# A nanobody on the surface of an HxlR-type protein

The surface this binder covers spans helices, strands and loops of a bacterial HTH HxlR-type domain-containing protein. It mixes positively charged arginines with polar and hydrophobic side chains. The binder is a 112-residue nanobody (VHH), with three binding loops, CDR1 to CDR3, on a supporting framework.

Target sequence: MKNNLIQYERCATIEKIQKILGGKWKIEILYYLSLRTWRFGELQRQIGDITQSTLTKQLRELETDGFVSRYIYQEIPPKVEYSLTDLGKSFVPILQQMKQWGKENLPHDDNK

Starting binder: EVQLVESGGGLVQAGGSLRLSCVASGIDLSIEENAWYRQPPGNERDWVATIYDDRTFYADSVKGRFTVSRDNAKNTLYLQMNSLEPEDTATYYCWDEASDIWGQGTLVTVSS

This is the structural model for those sequences.
């Protein structure tokens, strides 16, 4: 006969990771920021189908969570760019593993 | 259609004040980077002021006299110009970094 399911204690670490990465675009934002620094408009155009308000919100959330920082270059006129923090950079190896796993296990559809 | 439309320019005596407006359509002015530039007659376009988020930056020539601000509810960027001098005579342009769009300009003439 079927046994009663054992309920596991909720994993606080996984819950926190999900809250941090739960935005629709956050993985992709972190990926592009791992390649170089970006101005807001450049990043929005690179992603393509993200709205300005959504990019603003998700960059702010990533900044609040300590993964992304804004940097103001002291030049005339000033220039604002986004980059990964040290915490954000520490996540890059995990992103690379996720990318590799996807290449190996997810469909290779040419309409991508 | 994406547009920035400046208004509020005109003729003013030295020591006077003007408030320029830049109304955006087709895009949302973000709390990201927007700026005012000016082009004096026969000269190159010069940076005047930048706002990003809640931070503001000014060219030395206007610091203390000009204030840049945004009203997100009206999708409008402002430039409050006080203590105007004849050297402030120029066509003033607004710029949105996210879309890389400029307005058509509004002329400010400051007479002695």
């Amino acid at each position: 006969m079927k046994n009663n399911l054992i309920q596991y204690e909720r994993c606080a670490t996984i819950e926190k990771i999900q809250k941090i990465l739960g935005g629709k675009w956050k993985i992709e934002i972190l990926y592009y920021l791992s390649l170089r620094t970006w101005r807001f408009g450049e990043l929005q155009r690179q992603i393509g189908d993200i709205t300005q308000s959504t990019l603003t919100k998700q960059l702010r959330e990533l900044e609040t969570d300590g993964f992304v920082s804004r940097y103001i270059y002291q030049e005339i006129p000033p220039k604002v760019e986004y980059s990964l923090t040290d915490l954000g950079k520490s996540f890059v190896p995990i992103l690379q593993q996720m990318k590799q796993w996807g290449k190996e296990n997810l469909p290779h559809d040419d309409n991508k | 259609e994406v547009q920035l439309v400046e208004s509020g320019g005109g003729l003013v005596q030295a020591g006077g004040s003007l408030r320029l407006s830049c109304v955006a359509s087709g895009i949302d002015l973000s709390i990201e980077e927007n700026a005012w530039y000016r082009q004096p007659p026969g000269n190159e376009r010069d940076w005047v002021a930048t706002i990003y988020d809640d931070r503001t930056f000014y060219a030395d020539s206007v610091k203390g006299r000009f204030t840049v601000s945004r009203d997100n509810a009206k999708n409008t960027l402002y430039l409050q110009m006080n203590s105007l001098e004849p050297e402030d005579t120029a066509t003033y342009y607004c710029w949105d970094e996210a879309s890389d769009i400029w307005g058509q300009g509004t002329l400010v003439t400051v007479s002695s």

All structures and binding effects here are computed by a model, not measured. Residues are numbered sequentially along each chain, without an antibody numbering scheme. Each candidate carries a binder mutation and is compared with the reference, the best design so far.

## CDR1 and CDR3 along the target's helices

Q: Does D28N, in CDR1, weaken or strengthen predicted binding?

A: Neither; it's about steady, and the reference stays. Asn28 keeps the hydrogen bond that Asp28 makes to the target's Gln52. That bond uses the binder's backbone, which may be why removing the charge matters little.

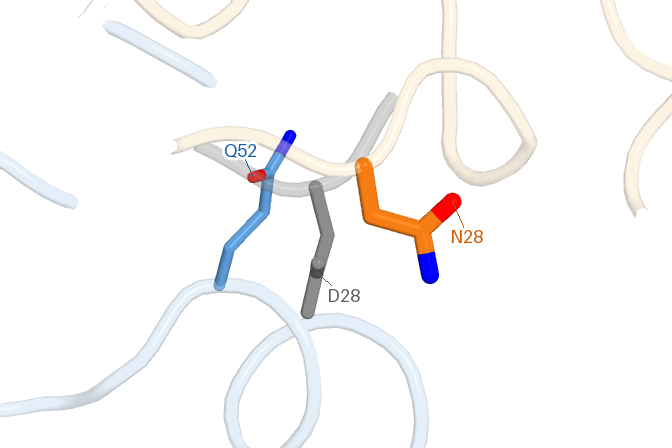
D28N beside the target's Gln52, with the old side chain gray, the new one orange and target residues blue. Only one of the repeated predictions is pictured each time, with dashes for its possible hydrogen bonds; a bond that most other predictions lack is treated as absent in the text.

Q: If we make D96G, in CDR3, do we lose predicted affinity?

A: Yes, it falls. Asp96 has no consistent target contact, yet the glycine candidate cannot be placed confidently. The contacts don't explain this, though glycine may make the loop too flexible.

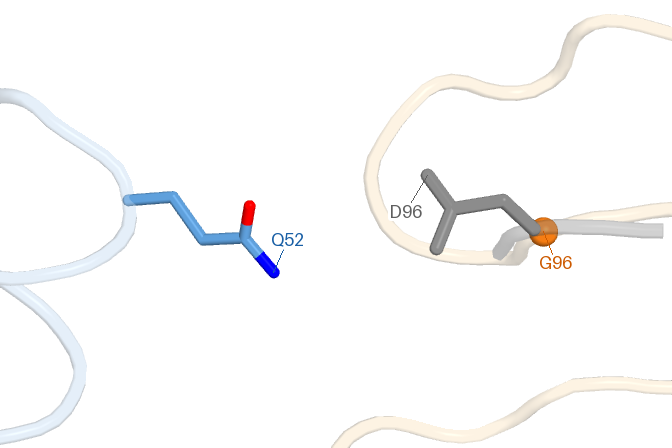
D96G with the target's Gln52.

Q: In predicted binding, is the CDR1 candidate E32F an improvement or a regression?

A: A regression. Glu32 rests against the target's Phe40 and hydrogen-bonds to its Tyr82. Phenylalanine's ring cannot make that bond, a possible reason why no reliable binding arrangement emerges.

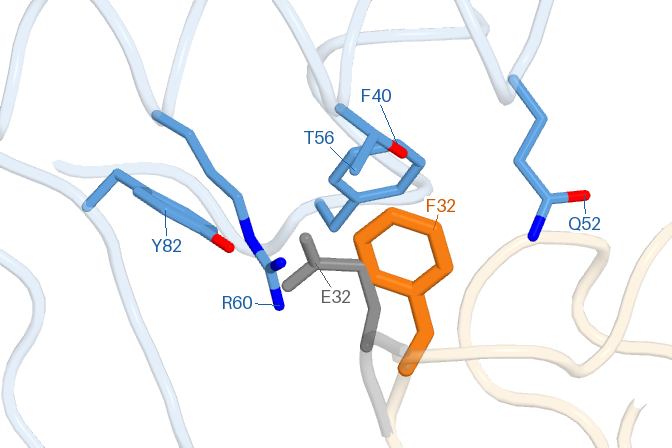
E32F with the target's Phe40, Gln52, Thr56, Arg60 and Tyr82.

Q: Is predicted binding impaired by E97S, in CDR3?

A: Yes, impaired. Glu97 lies along the target's Arg39, forms a salt bridge with it and hydrogen-bonds to the backbone of the target's Gly41. Serine is short and neutral, probably unable to do these jobs, and the complex becomes uncertain.

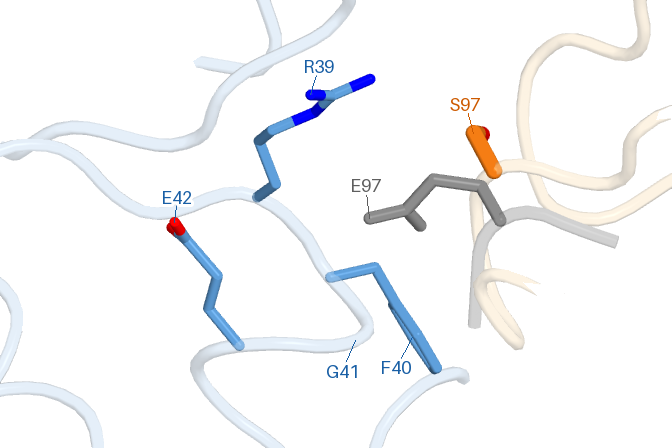
E97S with the target's Arg39, Phe40, Gly41 and Glu42.

Q: Does E97W sacrifice predicted binding strength?

A: Yes, strength is sacrificed, again without a dependable structure. Tryptophan offers ample surface but no negative charge for the target's Arg39, so bulk seems no substitute for glutamate's polar contacts.

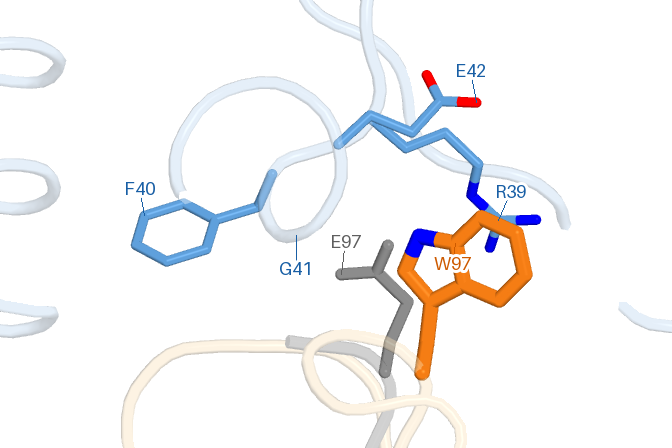
E97W with the target's Arg39, Phe40, Gly41 and Glu42.

Q: Does A98Y, in CDR3, weaken or strengthen modelled binding?

A: It weakens it. Ala98 sits against the target's Phe40, and its backbone hydrogen-bonds to the target's Arg45. With tyrosine, the binder's placement is doubtful; the large ring may not fit.

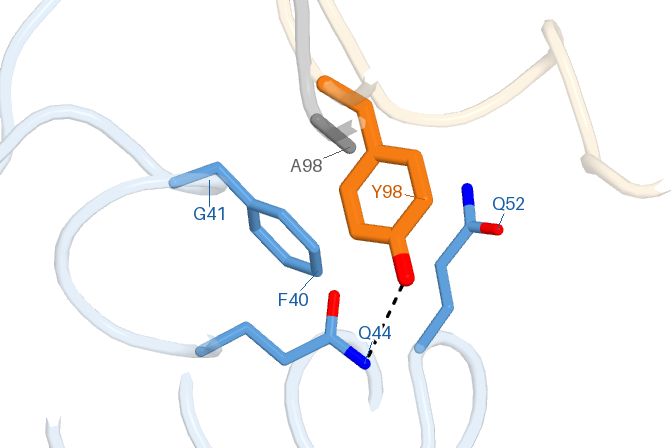
A98Y with the target's Phe40, Gly41, Gln44 and Gln52.

## CDR2 and CDR1 across the strands and helices

Q: If we make R55H, in CDR2, do we lose predicted affinity?

A: No, we gain it, and this candidate becomes the reference. Arg55 leans on the target's Ile72, which His55 only grazes. Hydrogen bonds appear elsewhere, from the binder's Glu32 to the target's Thr56 and from the binder's Tyr52 to the target's Tyr82. Shedding a long, positive side chain near an arginine-rich surface may let the binder settle better.

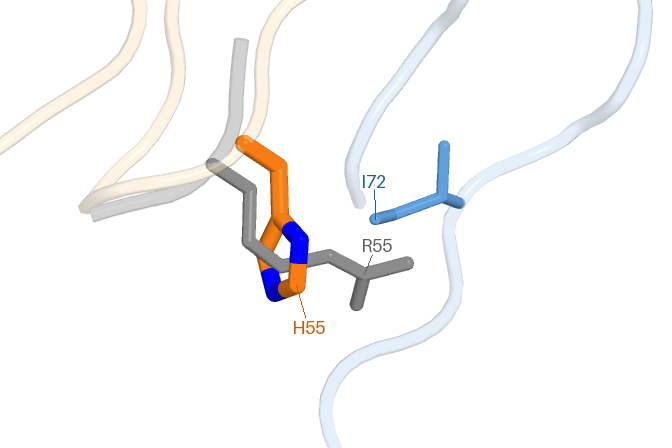
R55H with the target's Ile72.

Q: Is the CDR2 candidate D53H a predicted improvement or regression in binding?

A: A regression. In the current reference, Asp53 forms salt bridges with the target's Arg60 and Arg70. Histidine lacks the negative charge they require, which may explain why the model finds no convincing complex.

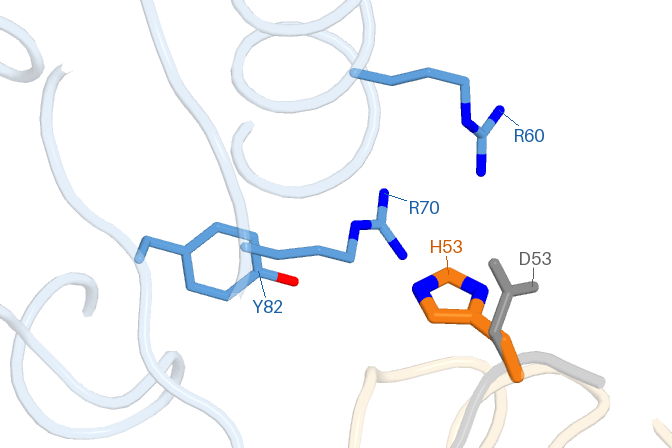
D53H with the target's Arg60, Arg70 and Tyr82.

Q: Is modelled binding impaired by D28Y?

A: Yes, severely, and the binder has no trustworthy position. Asp28's contact with the target's Gln52 is through its backbone, and asparagine is tolerated here. Tyrosine's bulk, or an effect on CDR1's shape, is therefore a likelier cause than lost charge.

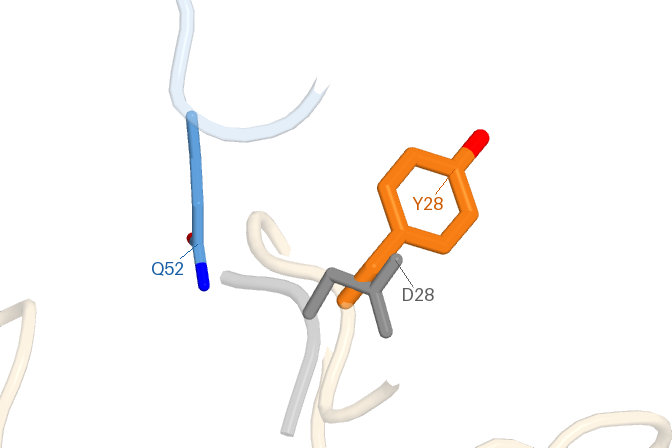
D28Y with the target's Gln52.

Q: Does E32W sacrifice predicted binding strength?

A: Yes, a great deal, and the structure is unreliable. Glu32 now hydrogen-bonds to the target's Thr56 and Tyr82 while touching its Phe40. Both aromatic replacements fare poorly, suggesting that this site suits a slender hydrogen-bond acceptor.

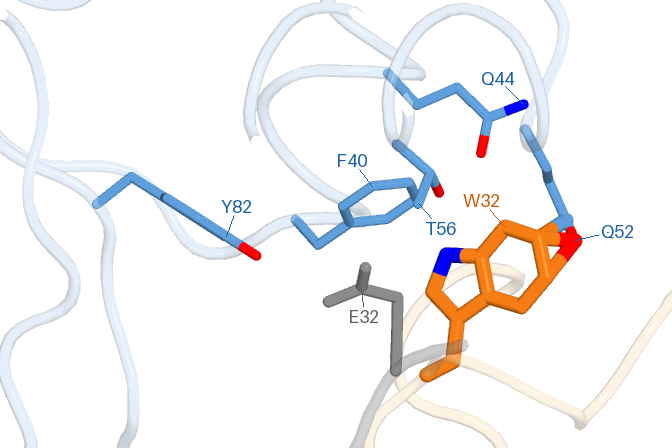
E32W with the target's Phe40, Gln44, Gln52, Thr56 and Tyr82.

## CDR3 and CDR2, from Phe40 to the target's strands

Q: Does A98P weaken or strengthen predicted binding?

A: It strengthens it, and the mutation joins R55H in the reference. Pro98 keeps alanine's contact with the target's Phe40 and backbone bond to Arg45, and also reaches the target's Gln52. Elsewhere, the binder's Glu33 gains packing and a hydrogen bond with the target's Val80, the latter to its backbone, while the binder's Asp53 loses its salt bridge to the target's Arg70. Proline's compact ring may fill space and steady CDR3 without tyrosine's bulk.

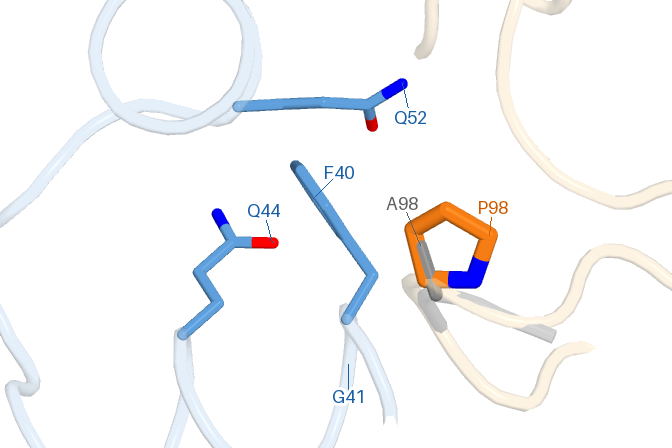
A98P with the target's Phe40, Gly41, Gln44 and Gln52.

Q: If we make H55I, do we lose predicted affinity?

A: No, it stays about the same, and His55 is retained. Histidine packs against the target's Ile72 in this reference, whereas isoleucine hardly meets it. Close contact here appears to contribute little.

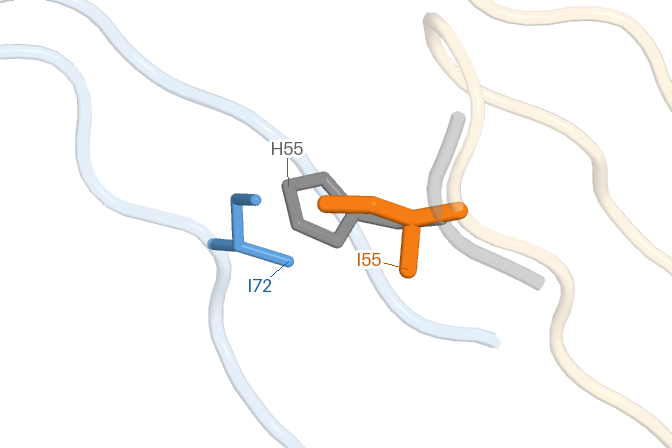
H55I with the target's Ile72.

Q: In modelled binding, is the CDR2 candidate Y52F an improvement or a regression?

A: A regression. Phenylalanine preserves Tyr52's packing against the target's Arg70, Ile72 and Val80, but loses the hydrogen bonds to Arg70 and Tyr82. The binder's Asp53 regains its salt bridge to the target's Arg70, while its Glu33 loses the bond to the target's Val80. Since only a hydroxyl is removed, that group seems valuable.

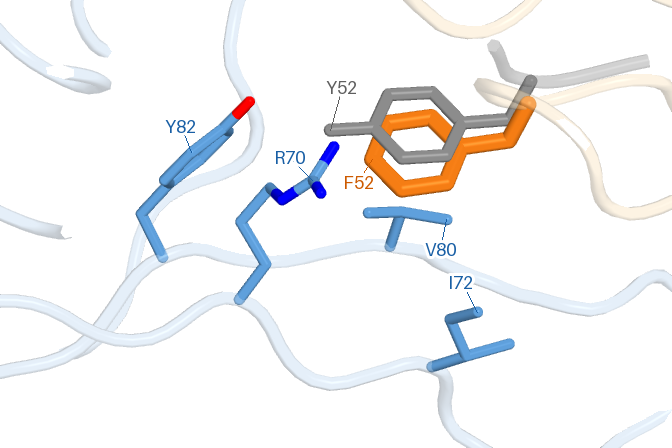
Y52F with the target's Arg70, Ile72, Val80 and Tyr82.

Q: Is predicted binding impaired by T50W, in CDR2?

A: Not at all; it's greatly enhanced, and the reference takes on this mutation too. Thr50 touches only the target's Pro78, while Trp50 spreads across its Ile72, Pro78, Lys79 and Val80. The broad ring probably buries a largely hydrophobic patch that threonine leaves underused.

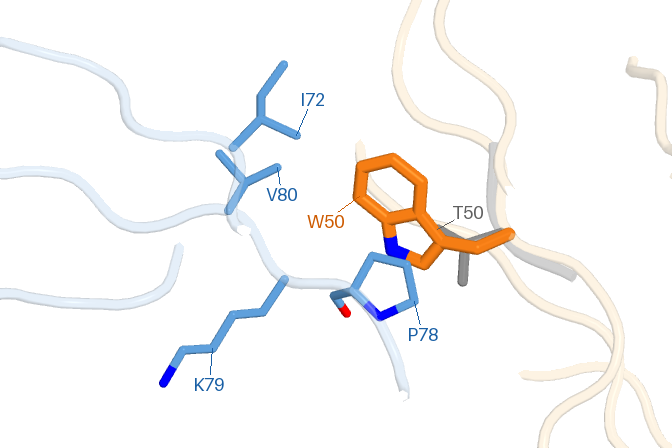
T50W with the target's Ile72, Pro78, Lys79 and Val80.

Q: Does Y52V sacrifice predicted binding strength?

A: Yes, it does. Valine keeps only the contact with the target's Val80, giving up tyrosine's hydrogen bonds and remaining packing. The binder's Glu32 and Asp53 gain salt bridges to the target's Arg70, and Glu32 bonds to the target's Tyr82, but these apparently cannot compensate.

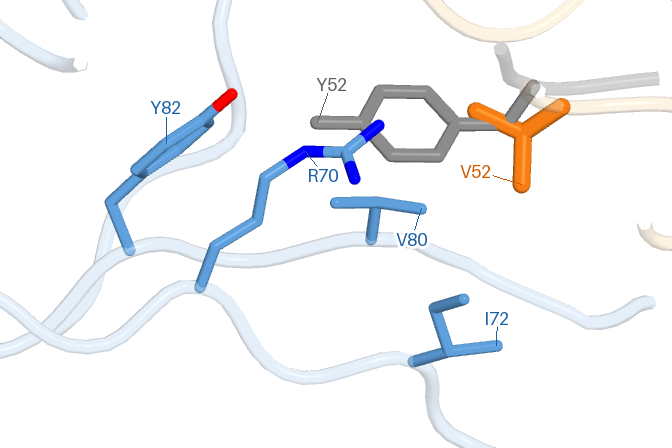
Y52V with the target's Arg70, Ile72, Val80 and Tyr82.

Q: Does E97D weaken or strengthen predicted binding?

A: It weakens it sharply. Asp97 keeps the salt bridge to the target's Arg39 and the bond to the Gly41 backbone, but no longer packs along Arg39. The binder's Glu32 also switches its hydrogen bond from the target's Thr56 to Tyr82. Together with the serine and tryptophan results, this suggests that glutamate's length matters as well as its charge.

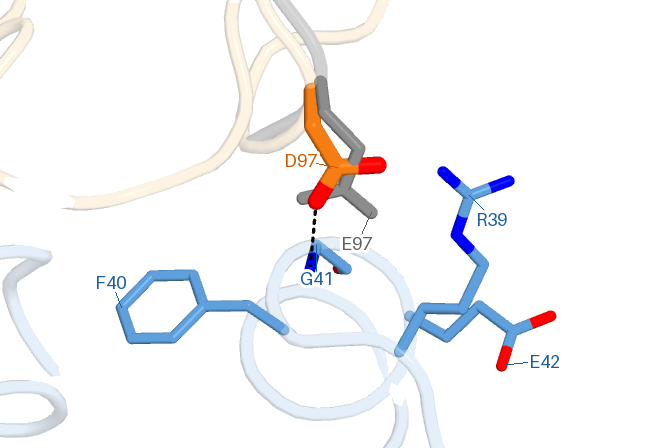
E97D with the target's Arg39, Phe40, Gly41 and Glu42.

Q: If we make Y52P, do we lose predicted affinity?

A: Yes, it falls steeply, and no credible complex is found. Proline lacks the aromatic ring and hydroxyl that engage the target's Arg70, Ile72, Val80 and Tyr82, and it may also distort CDR2.

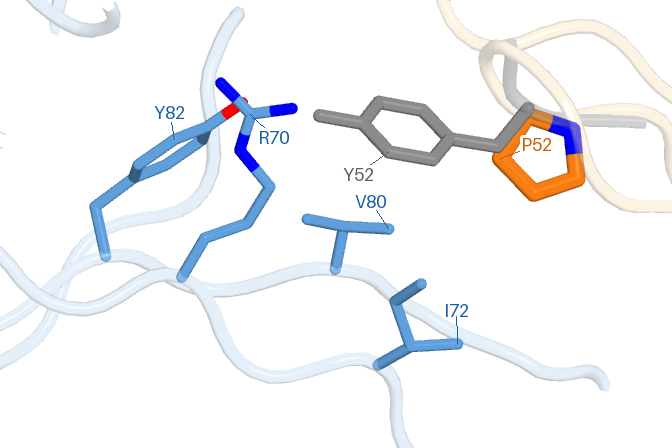
Y52P laid onto the earlier design's pose, with the target's Arg70, Ile72, Val80 and Tyr82.

## The whole interface

The best design is T50W+R55H+A98P. It is predicted to bind far better than the starting nanobody, and its interface is modelled with confidence.

Final binder: EVQLVESGGGLVQAGGSLRLSCVASGIDLSIEENAWYRQPPGNERDWVAWIYDDHTFYADSVKGRFTVSRDNAKNTLYLQMNSLEPEDTATYYCWDEPSDIWGQGTLVTVSS

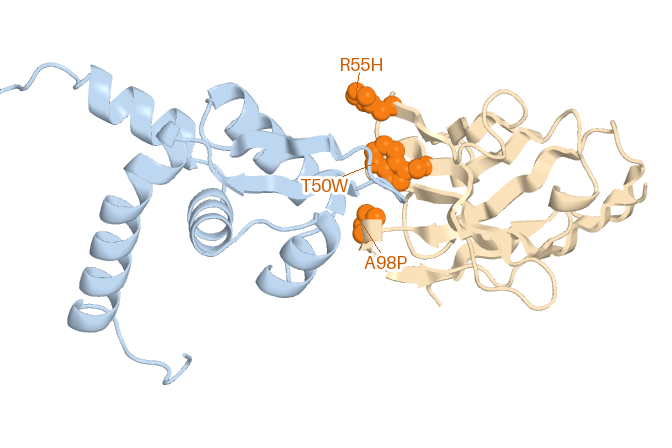
The final complex, with the target pale blue, the binder pale orange and side chains that differ from the start as orange spheres.

## What this target wants from a binder

On the target's strands and nearby loop, the predictions favor aromatic coverage. The binder's Trp50 spans Ile72, Pro78, Lys79 and Val80, while its Tyr52 supplies both a ring for packing and a hydroxyl for the target's Arg70 and Tyr82. The binder's Trp47 and Phe57 also cover the loop around Pro78, though neither is varied here.

Around the target's Arg39 and Phe40, the predictions favor glutamates and compact packing. Binder position 97 needs glutamate's charge and reach, position 32 prefers glutamate to aromatic rings, and position 98 does best with proline. The binder's Glu33, also unvaried, adds a salt bridge to the target's Arg39. At binder position 55, histidine is preferred to arginine, and isoleucine does about as well as histidine.

The predictions argue against large aromatics at binder positions 28, 32, 97 and 98, against shortening Glu97, and against removing Tyr52's hydroxyl or ring. They also disfavor histidine in place of Asp53 and glycine in place of Asp96, although neither aspartate makes a steady target contact in the final model.